A phenylalanine at the end of a helix, just where the chain turns into a loop, is the landmark of this site on a polyhydroxyalkanoic acid system protein from Hymenobacteraceae. The binder is a nanobody. All structures and outcomes here are computed: they reflect how a model sees the interface, and none comes from an experiment.

Target sequence: MAKTLQYEGIKPEAFDQMKSKLKSFGLDLRENSGGFSEKGVSGKYNYSPENESLVLDELSVGFPASMMLSLDSLQQRMTEIVVQYGGRPKQ

Starting nanobody: QVKLEESGGGLVQAGRSLRLSCAASEHLDNFLAAGWFRQAPGKERESVAVINLRSGRTSYADSVKGRFTISRDNAKKTLYLQMNSLKPEDTAVYYCAAFDPENALNPSWGQGTQVTVSS

Predicted starting complex, target first:
Amino acid sequence: MAKTLQYEGIKPEAFDQMKSKLKSFGLDLRENSGGFSEKGVSGKYNYSPENESLVLDELSVGFPASMMLSLDSLQQRMTEIVVQYGGRPKQ
Amino acid sequence: QVKLEESGGGLVQAGRSLRLSCAASEHLDNFLAAGWFRQAPGKERESVAVINLRSGRTSYADSVKGRFTISRDNAKKTLYLQMNSLKPEDTAVYYCAAFDPENALNPSWGQGTQVTVSS
């Protein structure tokens, strides 16, 4: 079963700012879409500027990050960042 | 900002053992986890061993399981890596890392200590 997070209401300027915040957390999202893999945290993302939506898919937390992060805590952190920049979770 | 200082590296023959130390400038209980990473020339830094400092739980990269052991001495504010049955492919600079709660994927790093394993 794939883990998917869906967010909406993220304006393009906000997404650029979110990328900087995520980079300081340790996740480098350089494009509008792609993959990330850092210290055992991996996933895929797709930001649609037209729909102001961000989808995070195939999220996984493995070694070594699993020693201090759970998938649930990663989800909570991602949601906090999205909300900080004006977005919201999609129902 | 925590300071981490690794020591104990050197040149050692394959099959022998080496123990690395990492002295921290503050108490290890201030962190969620600490670990050892390594970087061979021309390669990316990779995880070797991590200990959860709250629970004491340890985990290792598959390539070192059964040979390497991470441990700590809270009184000395020191993290250790016992490396047994060393192989030439273990040759790398070894870095100590400390993970705090707010920036879990951006640990504090030591300066590194060179380990060279000759055949």

Residues are numbered sequentially along each chain, without an antibody numbering scheme. The landmark is target F25. Elsewhere in the site, target F63, P64, M67, M68 and L69 form a hydrophobic stretch, and K39 sits in a loop between strand residues E38 and V41. At the start, the binder's CDR3 lies against F25 and K39, its CDR2 against F63 and M67, and its CDR1 against M68.

Every substitution is in the binder. Each variant is built on, and compared with, the best design so far, called the template.

Q: What does S59G/A104L do to the starting design?

A: Predicted affinity increases greatly, and this variant becomes the template. In CDR3, L104 meets target F25 and L69 as alanine did, but offers them more hydrophobic surface. In CDR2, S59 rested against target F63 and M67, which glycine only grazes. Binder F99 gains contact with target K39, while binder L32 loses its packing against M68 and binder N106 its hydrogen bond to the backbone of target S24. Better filling at 104 and less crowding at 59 are both plausible, but this pair cannot separate them.

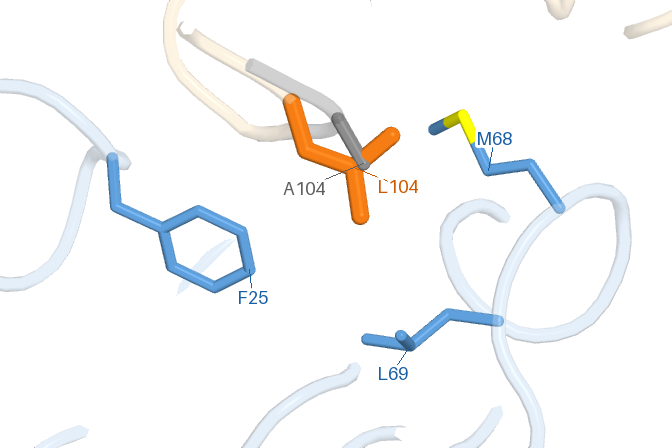
A104L beside target F25, M68 and L69, with the old side chain in gray, the new one in orange and target residues in blue. Throughout, dashed lines are the polar contacts of just the one model drawn; the discussion ignores those that don't recur across predictions.

Q: How does T58K/G59Y fare in CDR2?

A: Predicted affinity decreases sharply, and the model can no longer place the binder with confidence. Both template residues only brush target M67, and G59 also brushes F63. A tyrosine ring may need more room than is available, though the new lysine could also be responsible.

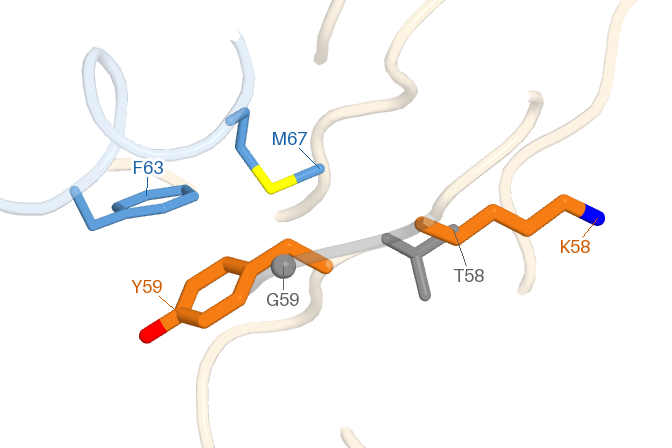
G59Y and T58K with target F63 and M67.

Q: What happens with P107A, near the end of CDR3?

A: Predicted affinity decreases. The proline ring lies against target K39, whereas alanine keeps no consistent contact. Binder L105 picks up packing with K39 and binder L32 with M68, without making up the difference. Proline probably supplies both a surface for the lysine's hydrocarbon stem and stiffness for the loop.

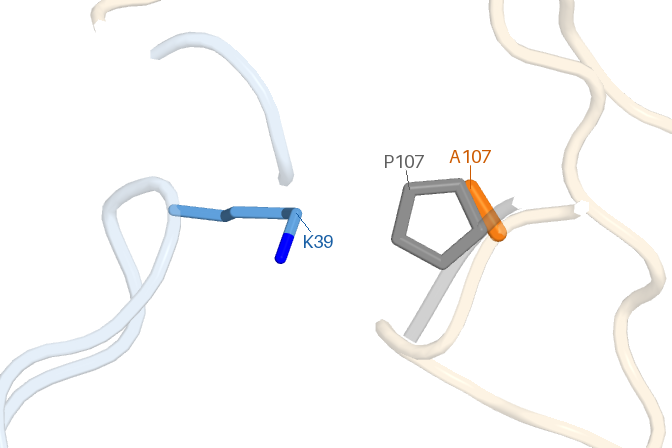
P107A next to target K39.

Q: What follows from R57V/F99G/L104W/N106T?

A: There is a large decrease in predicted affinity, with no reliable binding arrangement. In the template, binder R57 lies against target M67, F99 against K39 and M68, and L104 against F25 and L69, while N106 skims K23 through G26. The variant shortens one packing side chain, removes another and enlarges a third, so no single cause can be picked out.

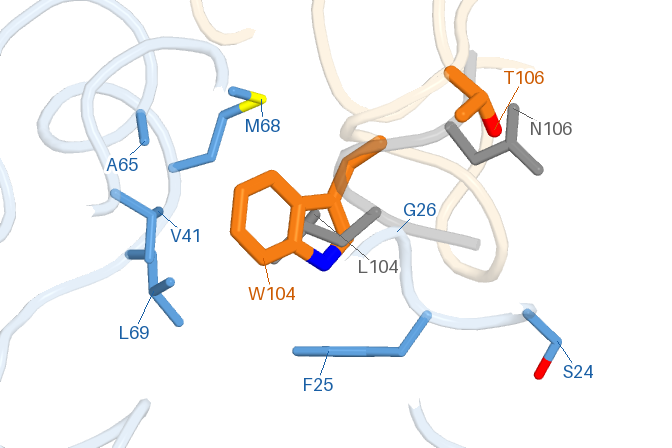
L104W and N106T among target S24, F25, G26, V41, A65, M68 and L69.

Q: And N103S/L105K, both in CDR3?

A: Here too, predicted affinity decreases steeply. Binder L105 nestles against target L27, E38 and V41, and its backbone hydrogen-bonds to F25 and K39. Lysine keeps none of this and settles against S24. S103 loses asparagine's faint contact with S24 and F25, and binder F37 parts from target K39 and P64. A charge probably suits the largely hydrophobic niche of L105 poorly, although the serine's share is unknown.

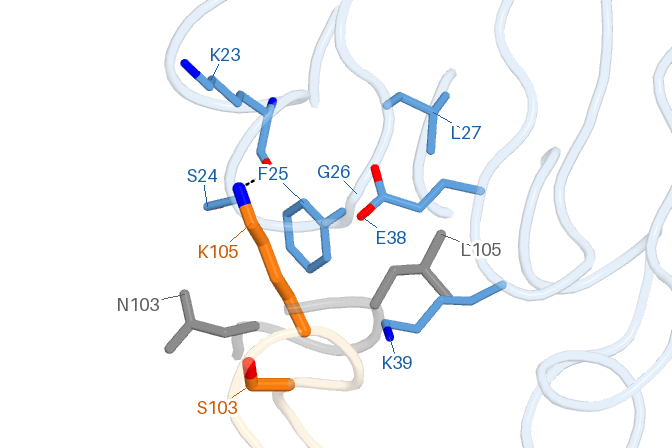
L105K and N103S with target K23 through L27, E38 and K39.

Q: What is the effect of N103R alone?

A: Predicted affinity increases, so R103 joins the template. Asparagine lightly touches target S24 and F25, and arginine does the same while also reaching G26. No new salt bridge or hydrogen bond appears, and the contacts do not really explain the gain.

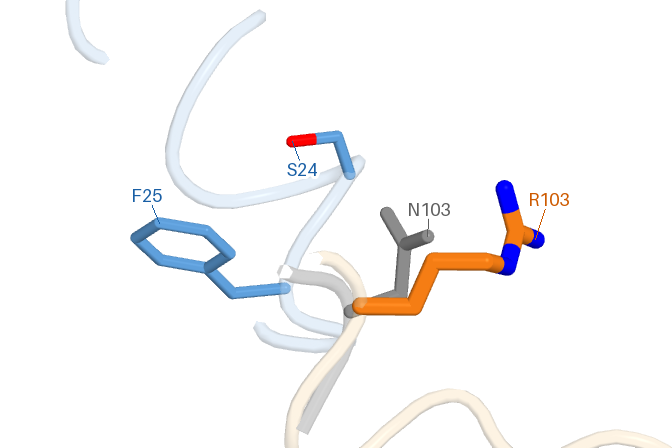
N103R near target S24 and F25.

Q: Where does V50W/N106H lead?

A: It leads to a large decrease in predicted affinity and an uncertain placement of the binder. V50, in CDR2, fits against target F63 and M67, while N106, in CDR3, only skirts K23 through G26. Tryptophan may be too bulky for a spot that valine already fills, but the histidine cannot be ruled out.

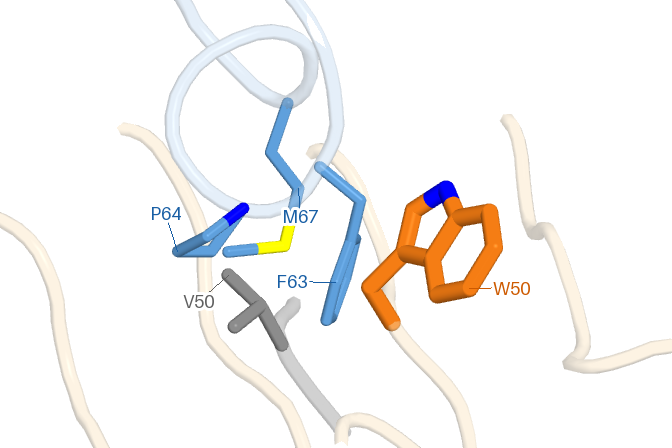
V50W with target F63, P64 and M67.

Q: What about R103P/L104W?

A: Predicted affinity decreases. P103 presses on target F25, which arginine only grazed. In the template L104 contacts target F25, L69 and R77; tryptophan keeps F25 and R77 but trades L69 for L74. Binder E102 gains a salt bridge to R77, while binder P101 loses its backbone hydrogen bond to that residue. The loop seems to reseat itself, and a new salt bridge does not guarantee a better prediction.

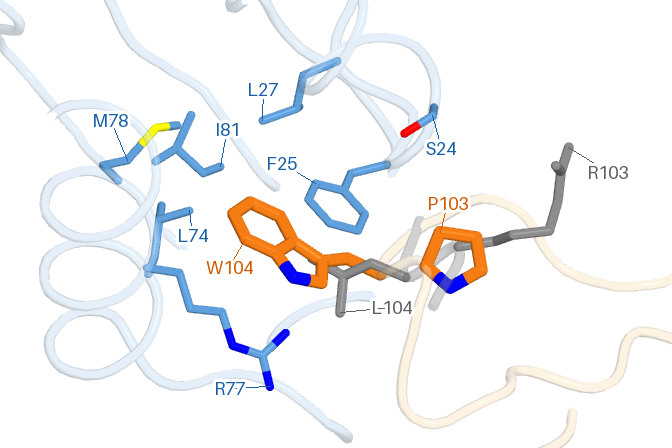
L104W and R103P with target S24, F25, L27, L74, R77, M78 and I81.

Q: What does G59S do by itself?

A: With the starting serine restored, predicted affinity decreases. Serine makes fuller contact with target F63 and M67 than glycine does, yet binder F37 loses contact with target K39. This isolates a preference for glycine. Perhaps even a small side chain here alters how the rest of the binder sits.

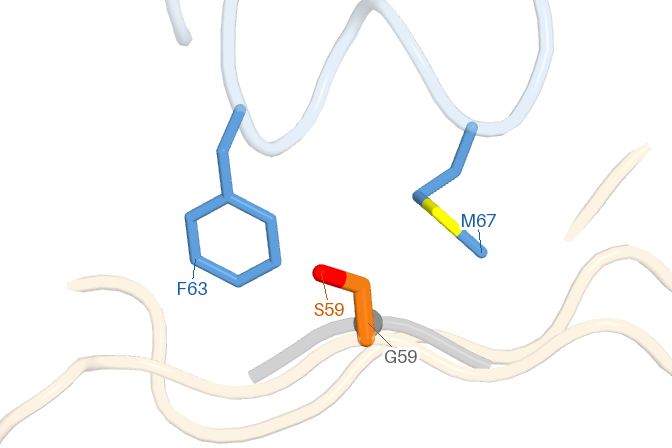
G59S beside target F63 and M67.

Q: How does L32I behave in CDR1?

A: Predicted affinity is essentially unchanged, and the template keeps L32. Isoleucine rests against target M68, which leucine hardly reaches. Both are hydrophobic and similar in size, and the closer contact brings no evident benefit.

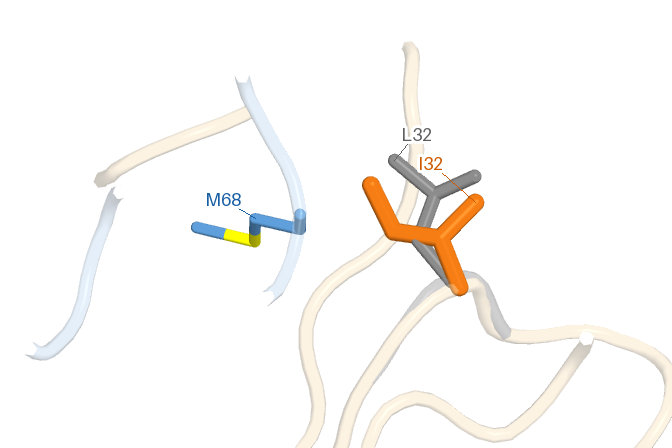
L32I next to target M68.

Q: What comes of D100T in CDR3?

A: Predicted affinity holds about steady, and the substitution is not kept. Neither aspartate nor threonine has a lasting contact with the target, which may be why removing the charge matters little. Binder L104 loses contact with target R77 at no apparent cost.

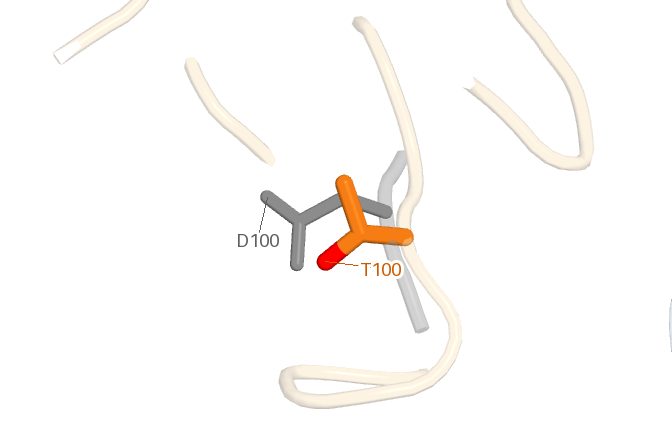
D100T, with no target residue close enough to be drawn.

Q: How does G59S/F99L/R103G/P107L compare?

A: Predicted affinity decreases greatly, and the model finds no convincing pose. The variant undoes the favored G59 and R103. It also replaces binder F99, which meets target K39 and M68, and P107, which meets K39. Leucine is hydrophobic but reproduces neither ring, so several losses may be adding up.

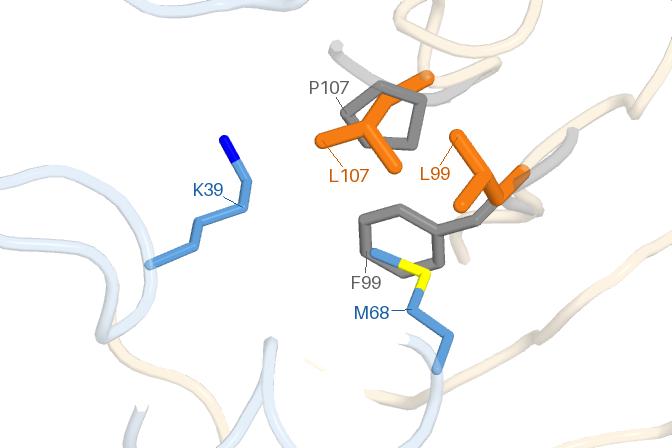
F99L and P107L with target K39 and M68, the variant laid onto the template's pose.

Q: What does L32I/L104P bring?

A: It brings a decrease in predicted affinity. I32 again meets target M68. P104 keeps only F25 out of leucine's partners F25, L69 and R77, and binder F37 and F99 both lose K39. Since L32I alone is neutral, proline is the likely cause: it has less reach than leucine and constrains the backbone.

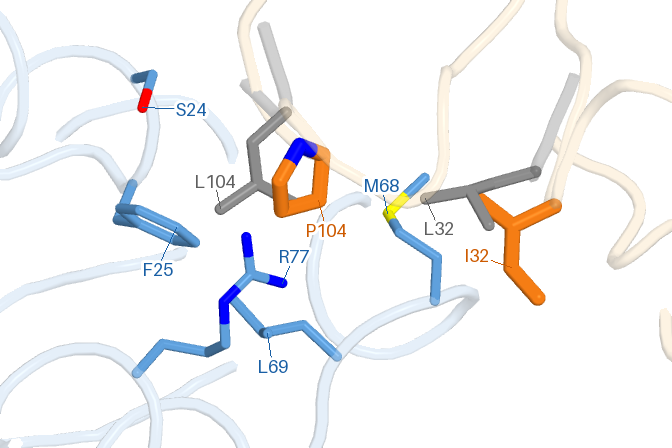
L104P and L32I with target S24, F25, M68, L69 and R77.

Q: What is the result of T58R/G59L/R103G/L105F?

A: Predicted affinity decreases markedly, and no dependable complex emerges. Larger side chains replace binder T58 and G59 beside target M67, and the arginine at 103 is gone. Phenylalanine must also fit where L105 sat against target L27, E38 and V41. Crowding in either region is plausible, but remains a guess without a trustworthy structure.

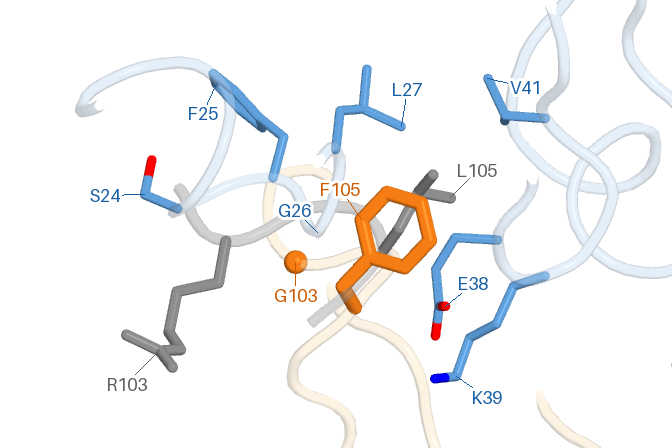
L105F and R103G with target S24 through L27, E38, K39 and V41.

Q: How about R57K/G59M/L105I/P107L?

A: The decrease in predicted affinity is large, although many contacts survive. M59 lies against target F63 and M67, and L107 against K39. I105 occupies leucine's niche and keeps the backbone hydrogen bond to F25, but not the one to K39. K57 barely reaches M67, where arginine packed. Binder N106 gains a backbone bond to F25, while binder A33 loses M68, and F37 and F99 lose K39. Chemically similar replacements may still disturb a close fit, as may the added bulk at 59.

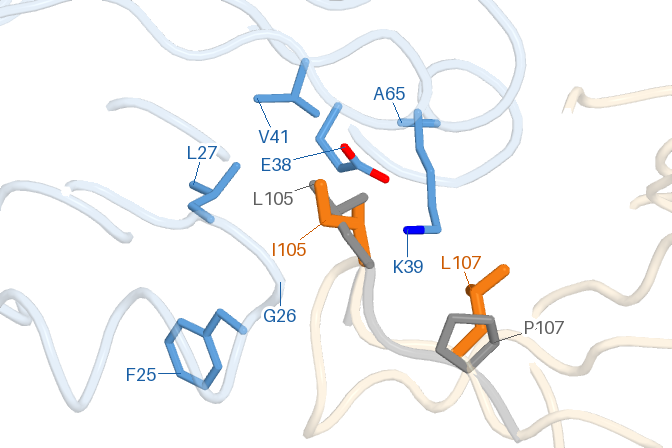
L105I and P107L with target F25, G26, L27, E38, K39, V41 and A65.

Q: What happens with L32I/A33G/L53T/D100T?

A: Predicted affinity increases, and the whole set enters the template. In CDR1, I32 takes up contact with target M68 as G33 gives up most of alanine's. Positions 53, in CDR2, and 100 have no steady target contact before or after. Binder L104 gains M68 and loses R77, L105 adds packing against F25 and G26, and F99 loses K39. L32I and D100T were each neutral alone, which points to A33G, L53T or the combination. Removing alanine's methyl group may let the loops settle differently around M68.

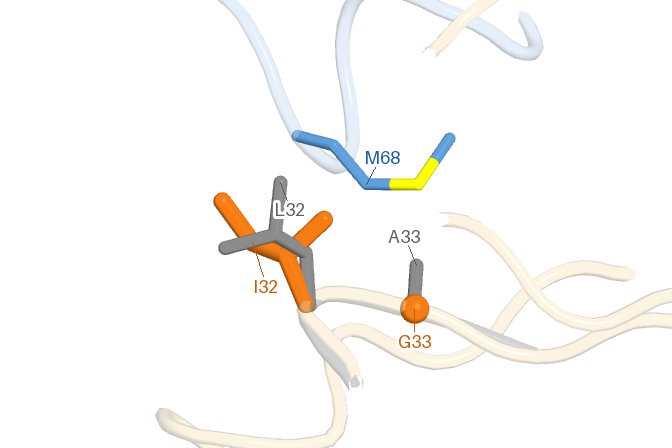
L32I and A33G around target M68.

Q: What does F99I/E102K/R103F/L105D do within CDR3?

A: Predicted affinity decreases heavily. I99 still meets target M68, but K102 loses glutamate's light contacts with S24, F25 and R77, and F103 moves from S24 and F25 to L69, L74 and R77. D105 retains only packing against F25, without either of leucine's backbone hydrogen bonds. Binder F37 loses K39 and P64, and P101 its bond to R77. As with lysine, a charge at 105 is a likely contributor, though it is not tested alone.

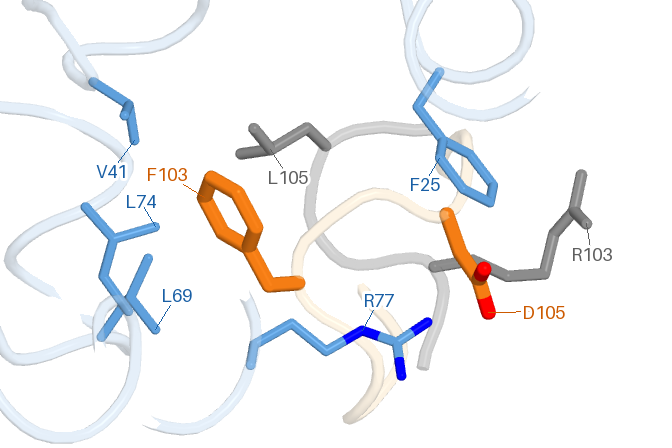
L105D and R103F with target F25, V41, L69, L74 and R77, the template laid onto the variant's pose.

Q: And G59S/T100D/P101S/R103L?

A: Predicted affinity decreases by a wide margin, with little change in contacts. S59 again packs against target F63 and M67, D100 stays clear of the target, S101 keeps the backbone hydrogen bond to R77, and L103 brushes S24 and F25 as arginine did. Binder F99 regains K39. The contacts do not explain the size of the drop, though G59S is unfavorable alone and losing proline may loosen the loop.

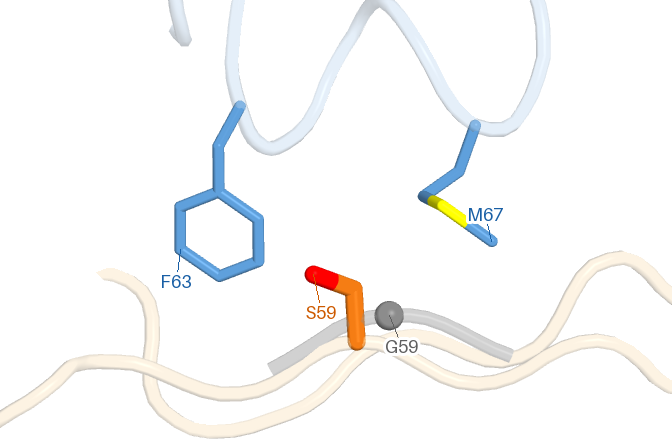
G59S with target F63 and M67.

The best design overall carries L32I/A33G/L53T/S59G/D100T/N103R/A104L. Its predicted affinity is far above that of the start, and its interface is modelled with confidence.

Final nanobody: QVKLEESGGGLVQAGRSLRLSCAASEHLDNFIGAGWFRQAPGKERESVAVINTRSGRTGYADSVKGRFTISRDNAKKTLYLQMNSLKPEDTAVYYCAAFTPERLLNPSWGQGTQVTVSS

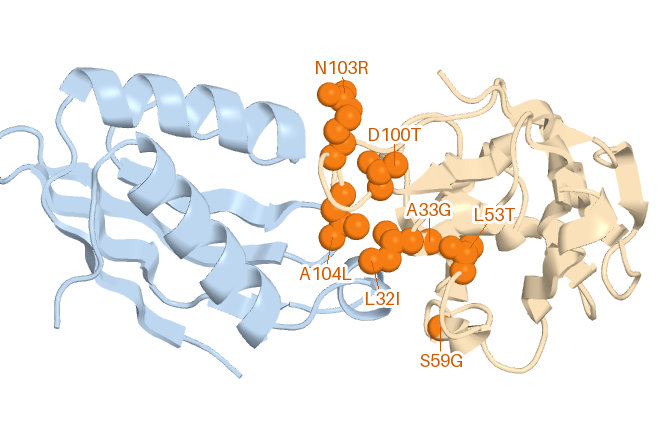
The final complex, with the target in pale blue, the binder in pale orange and side chains that differ from the start as orange spheres.

For this target, the predictions favor a pair of leucines in the binder's CDR3. L104 covers target F25, M68 and L69. L105 fills the niche formed by F25, G26, L27, E38 and V41, with backbone hydrogen bonds to F25 and K39. Nearby, they favor arginine at binder 103 and proline at 107, which joins framework F37 and W109 against target K39. The backbone of binder P101 bonds to target R77.

Along the target's F63 to M68 stretch, the favored design uses binder I32, F37, S47, V50, R57 and F99 for packing, and N52 for a hydrogen bond to the backbone of M67. Binder position 59 does best as glycine, and G33 is favored as part of a group of substitutions.

The clearest things to avoid are serine at 59 and alanine at 107. Variants with several substitutions also argue against bulk at 50 or 59, tryptophan or proline at 104, and replacing F99 or L105, especially with a charge at 105. Overall, the predictions favor hydrophobic side chains that fit the available space over simply adding contacts.